Editing a nanobody against a Desulfomicrobium response regulator

The target is a response regulator from Desulfomicrobium, possibly a single domain of it: MSANILVIDDEESIRFTFCKFLAEKGNNVCTSKNLLDSLLKMKETIYDVIIVDIILSDGCGFDVLKKVDRNEVETQVIIMTAYPTIETLDMSFEMHAADYIIKPIRQNELISSVNNIIQSKLSLRKKNSQQI

The starting nanobody, numbered sequentially along the chain: QVQLQESGGGLVQAGGSLRLSCAASGSLSNIRYMGWYRQAPGKQRELVAAILSGGSALYANSVKGRFTISRDNAANTVYLQMNSLKPEDTAVYYCNVARLGSTLSYEHYWGQGTQVTVSS

Co-folded model of the target and the binder:
Amino acid sequence: MSANILVIDDEESIRFTFCKFLAEKGNNVCTSKNLLDSLLKMKETIYDVIIVDIILSDGCGFDVLKKVDRNEVETQVIIMTAYPTIETLDMSFEMHAADYIIKPIRQNELISSVNNIIQSKLSLRKKNSQQI
Amino acid sequence: QVQLQESGGGLVQAGGSLRLSCAASGSLSNIRYMGWYRQAPGKQRELVAAILSGGSALYANSVKGRFTISRDNAANTVYLQMNSLKPEDTAVYYCNVARLGSTLSYEHYWGQGTQVTVSS
């Protein structure tokens, strides 16, 4: 089952590498270089998973989390950073991020994080379907 | 269903050391984070140290250089070595585990808390 994924990072090498890794698994992957472009894309498409760097040239990746309803199962947000702190980890808990990952990340760890989310979404969809 | 058992708190003089332990049991798959919060009387609970599943350790600025978090993966136990203790470190310390469960956000589990009192 493929998922729609948005990768938001101002570093081209991260956007390229993450897109390659995730698309090889059959996902539909889009990228954004900054916060503004990401918010425009989010208006056009409902993504299953958004992966966003905390530090963006025009803002903070946590603003993407604010745009996603915190009780929605449809879009899940992974926070990523090369500069982890206790404060941003705790904020990711408070704002209900689906995961908090530290760059550089191994390919298998990135894939595992995304797949855990996709499998959990599928499981919740089956449960909701059976209740109807 | 994760159960946490904390130990190692107590009374110590300023400059002293304590070692906290937190053993996790129950449904231990998909643990992404283990760590320690503390809460002093009348204050908000604060996260002071965390170790992520990849082994990265993070610390609040107030304890950096004095506290060390470590993990025994085989025993599912996290430790907090607290050195150079100050009276302002006096608090109840809570073990916290976050795992990915059947929800799409972290499931947090808490220990009962262990008192640390640092006298001047």

All structures and effects described here came from computation, and none was measured in an experiment.

Round 1 tried H108F in CDR3, and predicted affinity decreased. Both the old and new rings lay against the target's Phe93. Although binder Asn30 gained a hydrogen bond to target Asn116, binder Ala98 lost contact with Phe93, and binder Tyr106 lost its packing with target Asp99 and its hydrogen bond to the target's Tyr100 backbone. Those losses may have outweighed the gain, and the starting sequence remained the parent.

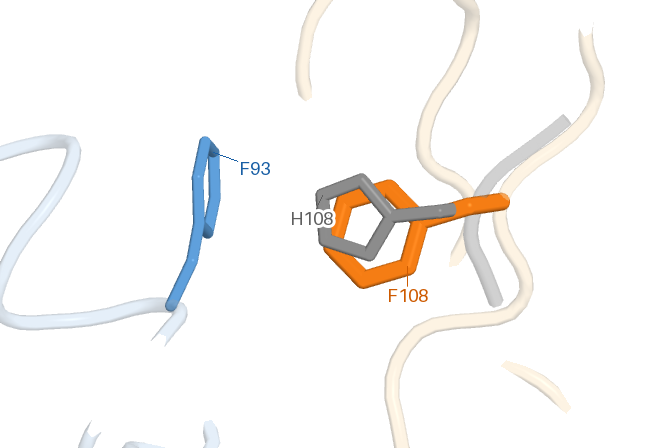
H108F beside target Phe93, with the old side chain in gray, the new one in orange and target residues in blue. In every panel, a dashed line is a polar contact in that particular model; a bond that most other predictions lack is treated as absent in the text.

In round 2, R32L in CDR1 left predicted affinity about the same. The arginine's salt bridge to target Asp99 gave way to leucine packing against target Phe93, while binder Ala98 lost Phe93 and binder Tyr106 lost Asp99. The new hydrophobic contact perhaps offset these losses. The edit was not kept.

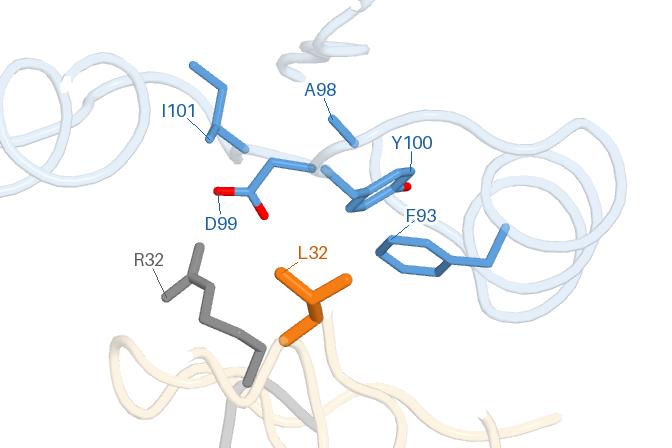
R32L with target Phe93, Ala98 and Asp99.

S102R, in CDR3, made no real difference to predicted affinity in round 3. Serine only grazed target Leu124, and the longer arginine merely brushed that residue and Ser120, finding no partner for its charge. Serine stayed.

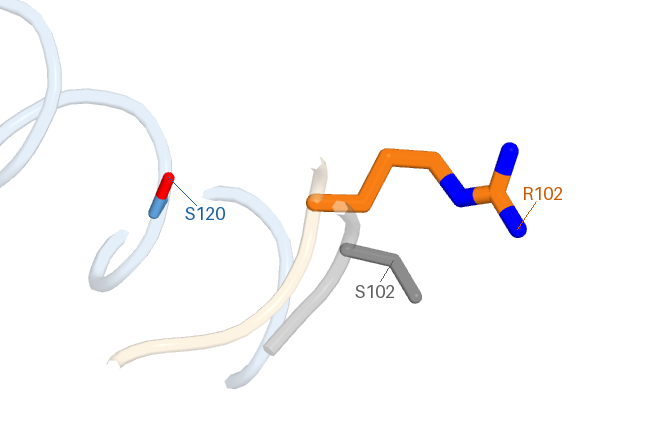
S102R near target Ser120.

Round 4 made the neighboring edit T103D, and predicted affinity increased. The side chain itself did little, trading a faint contact with target Ser120 for one with Leu124. Elsewhere, binder Arg32 gained packing against target Phe93 and a hydrogen bond to the target's Ala98 backbone, and binder Asn30 bonded to target Asn116. Binder Ala98 lost Phe93, and binder Tyr106 lost Asp99. The benefit was probably indirect, through the way the loops settled. This became the parent sequence.

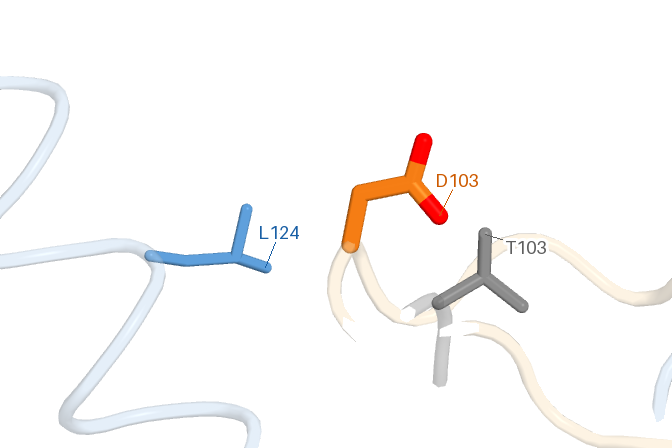
T103D near target Leu124.

Round 5 returned to H108F, now alongside Asp103, and predicted affinity increased. In this parent His108 had only a glancing contact with target Glu94, whereas phenylalanine packed against target Phe93. Binder Tyr106 left Phe93 and formed hydrogen bonds to target Gln76 and the His96 backbone. Unlike in round 1, the edit supplied an aromatic contact that position 108 lacked, which may explain the reversal. It was carried forward.

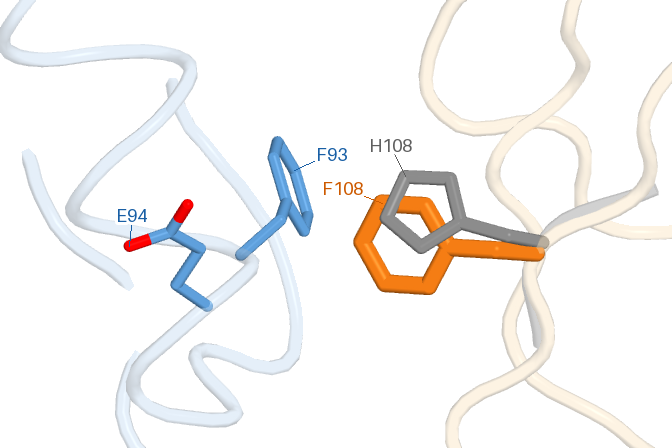
H108F with target Phe93 and Glu94.

With D103A in round 6, predicted affinity decreased sharply. Aspartate had only skimmed target Val73 and Leu124, and alanine still skimmed Val73, so the direct contacts explain little. Binder Tyr106 regained Phe93, but binder Arg32 lost its packing with target Phe93 and Asp99 and its bond to the target's Ala98 backbone. Position 103 again seemed to act at a distance, and aspartate was retained.

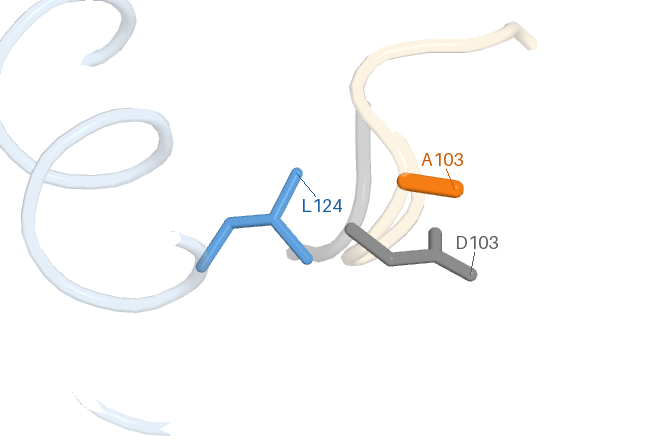
D103A near target Leu124.

Round 7 introduced Y106V in CDR3, which increased predicted affinity. Tyrosine had hydrogen bonded to target Gln76 and the His96 backbone while resting against His96 and Ala97. Valine gave up both bonds and packed against target Phe93 and His96. Binder Leu104 also gained packing with target Leu124, and binder Phe108 with target Glu94. A compact hydrophobic side chain apparently let the loop fit better. The edit joined the parent sequence.

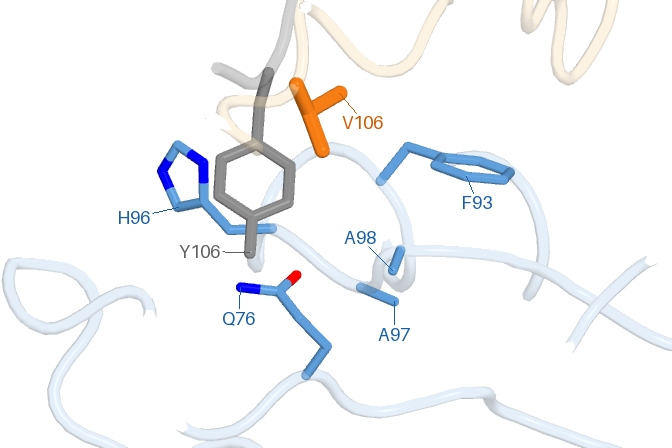
Y106V among target Gln76, Phe93, His96 and Ala97.

A large decrease in predicted affinity followed L58Q, in CDR2, in round 8. Leucine sat against target Pro84, Ile86 and Leu89, and glutamine held only the first two. Beyond losing Leu89, the edit placed a polar amide on a greasy patch, where it would probably shed water without gaining hydrogen bonds in return. Leucine stayed.

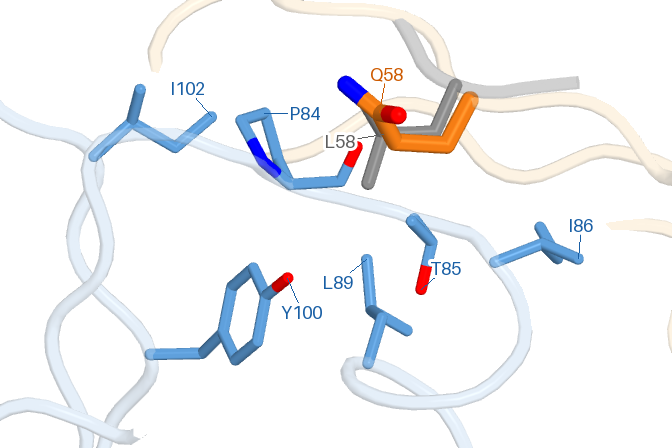
L58Q with target Pro84, Ile86 and Leu89.

Round 9 tested Y59R, next door in CDR2, and predicted affinity was essentially unchanged. Both side chains made only marginal contact with target Ile86, suggesting that this position lies outside the working interface. The parent kept its tyrosine.

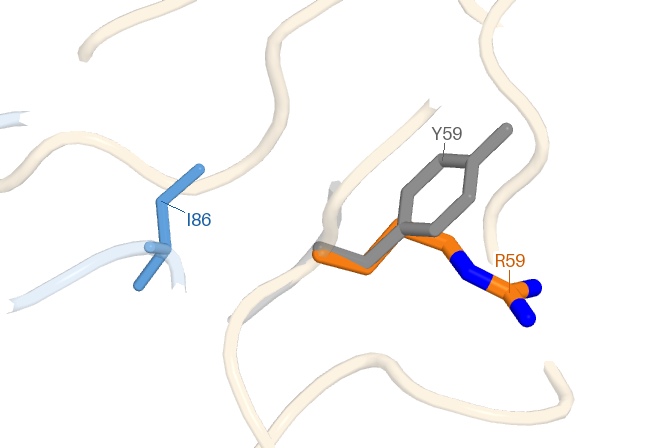
Y59R near target Ile86.

Predicted affinity also held steady with V106I in round 10. Isoleucine kept valine's contacts with target Phe93 and His96 and reached Ala97 as well. The site seemed to have room for the extra carbon without rewarding it, and valine was retained.

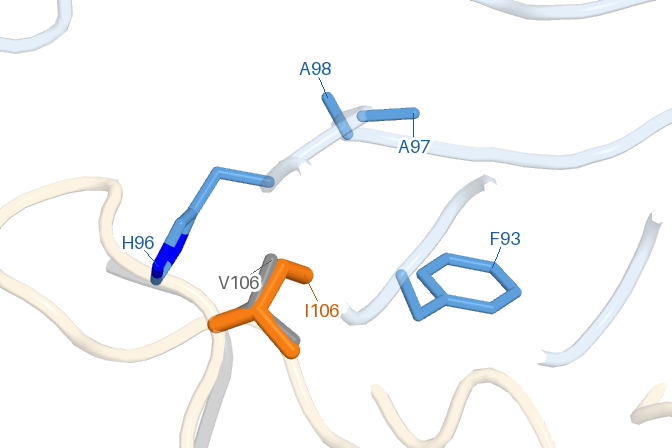
V106I with target Phe93, His96 and Ala97.

In round 11, the CDR3 edit L104Y decreased predicted affinity. Leucine nestled among target Val73, Gln76, Ser120, Lys121 and Leu124. Tyrosine added hydrogen bonds to the backbone of Ser120 and Lys121 but lost Val73. As in round 7, tyrosine's hydrogen bonds appeared to be worth less than the fit of a smaller aliphatic side chain. The edit was dropped.

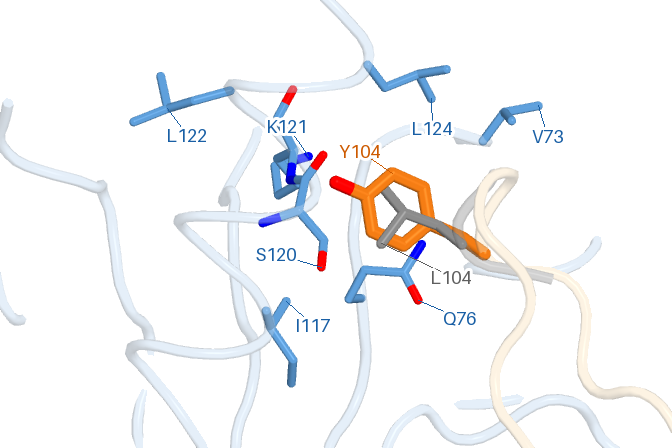
L104Y among target Val73, Gln76, Ser120, Lys121 and Leu124.

Round 12 tried D103F, with little change in predicted affinity. Phenylalanine packed against target Leu124, which aspartate had hardly reached. A negative charge was therefore apparently not essential here, though the contacts do not fully explain why two such different residues did equally well when alanine had fared poorly in an earlier parent. Aspartate remained.

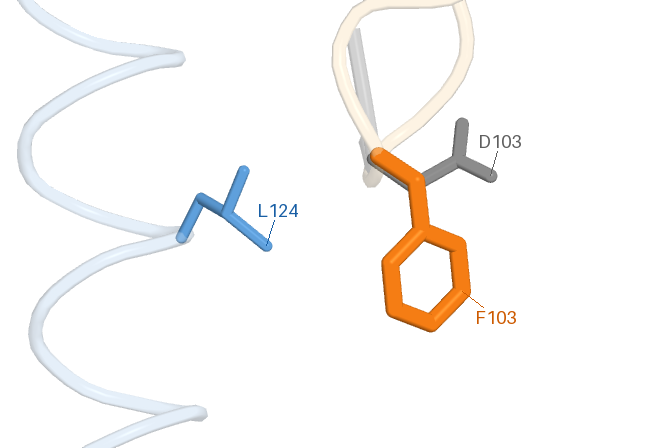
D103F beside target Leu124.

R32Y, in round 13, decreased predicted affinity substantially. By now Arg32 packed against target Phe93 and Asp99, formed a salt bridge with Asp99, and hydrogen bonded to target Asn116 and the target's Ala98 backbone. Tyrosine preserved the packing and backbone bond and added packing with Ala98, but lost the salt bridge and the Asn116 bond. Binder Leu100 also lost target Ala98, and binder Phe108 lost target Glu94. Arginine, which was kept, had more contacts at stake than in round 2, perhaps explaining why replacing it now cost so much.

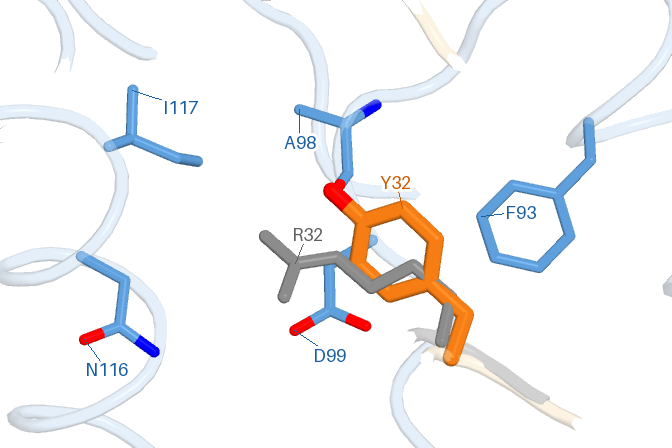
R32Y with target Phe93, Ala98, Asp99 and Asn116.

Round 14 brought S102Q and no appreciable shift in predicted affinity. Glutamine, like serine, only brushed target Ser120 and Leu124. Together with round 3, this suggested an exposed position that tolerates different polar residues. The parent was unchanged.

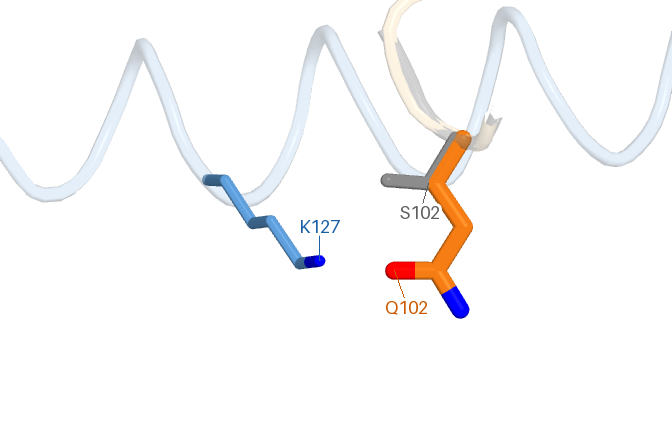
S102Q near target Lys127.

In round 15, R32H decreased predicted affinity, though less than tyrosine had. Histidine kept the packing with target Phe93 and Asp99 and the bond to the target's Ala98 backbone, but offered Asp99 a hydrogen bond in place of the salt bridge. The bond to target Asn116 disappeared, as did binder Leu100's contact with target Ala98. Retaining a polar link to Asp99 may have softened the loss. Arginine stayed.

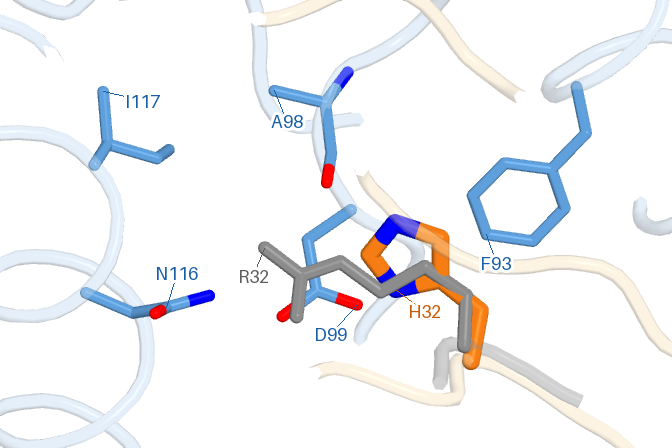
R32H with target Phe93, Ala98, Asp99 and Asn116.

Round 16 tested A50W in CDR2, and predicted affinity decreased steeply. Alanine scarcely reached target Ile86 and Leu89, while tryptophan pressed against both and against Asp90. More contact was evidently no help. The bulky ring may have crowded a patch already served by binder Tyr37, Leu47 and Leu58, although the contacts alone do not show this. The edit was discarded.

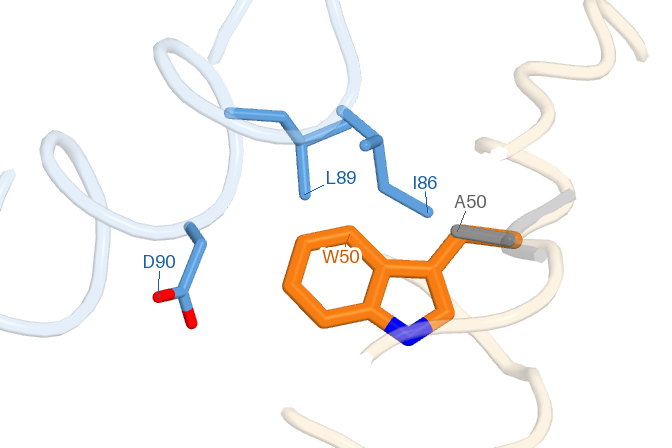
A50W against target Ile86, Leu89 and Asp90.

The best design was the parent from round 7, T103D/Y106V/H108F, with a confidently modelled interface and a large increase in predicted affinity over the start: QVQLQESGGGLVQAGGSLRLSCAASGSLSNIRYMGWYRQAPGKQRELVAAILSGGSALYANSVKGRFTISRDNAANTVYLQMNSLKPEDTAVYYCNVARLGSDLSVEFYWGQGTQVTVSS

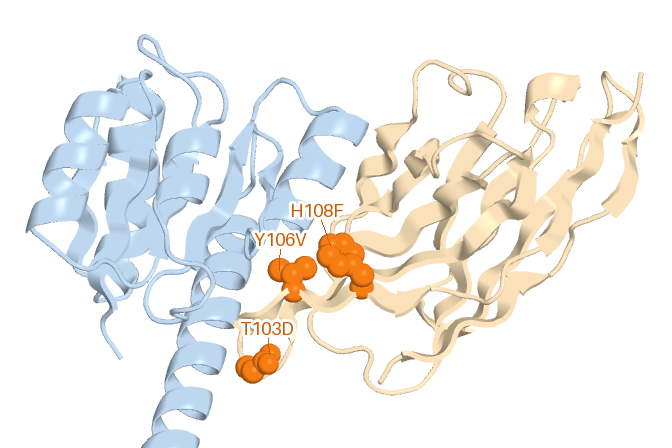
The final complex, with the target in pale blue, the binder in pale orange and side chains that differ from the start as orange spheres.

Against this target, the predictions favor hydrophobic coverage of the helix carrying Ile86, Leu89 and Phe93. Binder Tyr33, a compact aliphatic residue at 106 (valine or isoleucine) and Phe108 surround Phe93, with Phe108 helping only once Asp103 was present. Binder Leu58 covers target Pro84, Ile86 and Leu89, and binder Leu104 fits the separate site between target Val73 and Leu124. Binder Leu47 against Ile86, Leu52 against target Leu89, Tyr100 and Ile102, and the Tyr37 hydrogen bond to target Asp90 also contribute contacts, but were never varied.

On the polar side, the predictions favor arginine at binder position 32, reaching target Asp99, Asn116 and the Ala98 backbone, with binder Asn30 also bonding to Asn116. Position 103 did best with aspartate or phenylalanine, while 59 and 102 were indifferent to the edits tried. The choices to avoid are glutamine at 58, tryptophan at 50, alanine at 103, tyrosine at 104 or 106, and tyrosine or histidine at 32. Extra bulk or extra hydrogen bonds did not by themselves increase predicted affinity.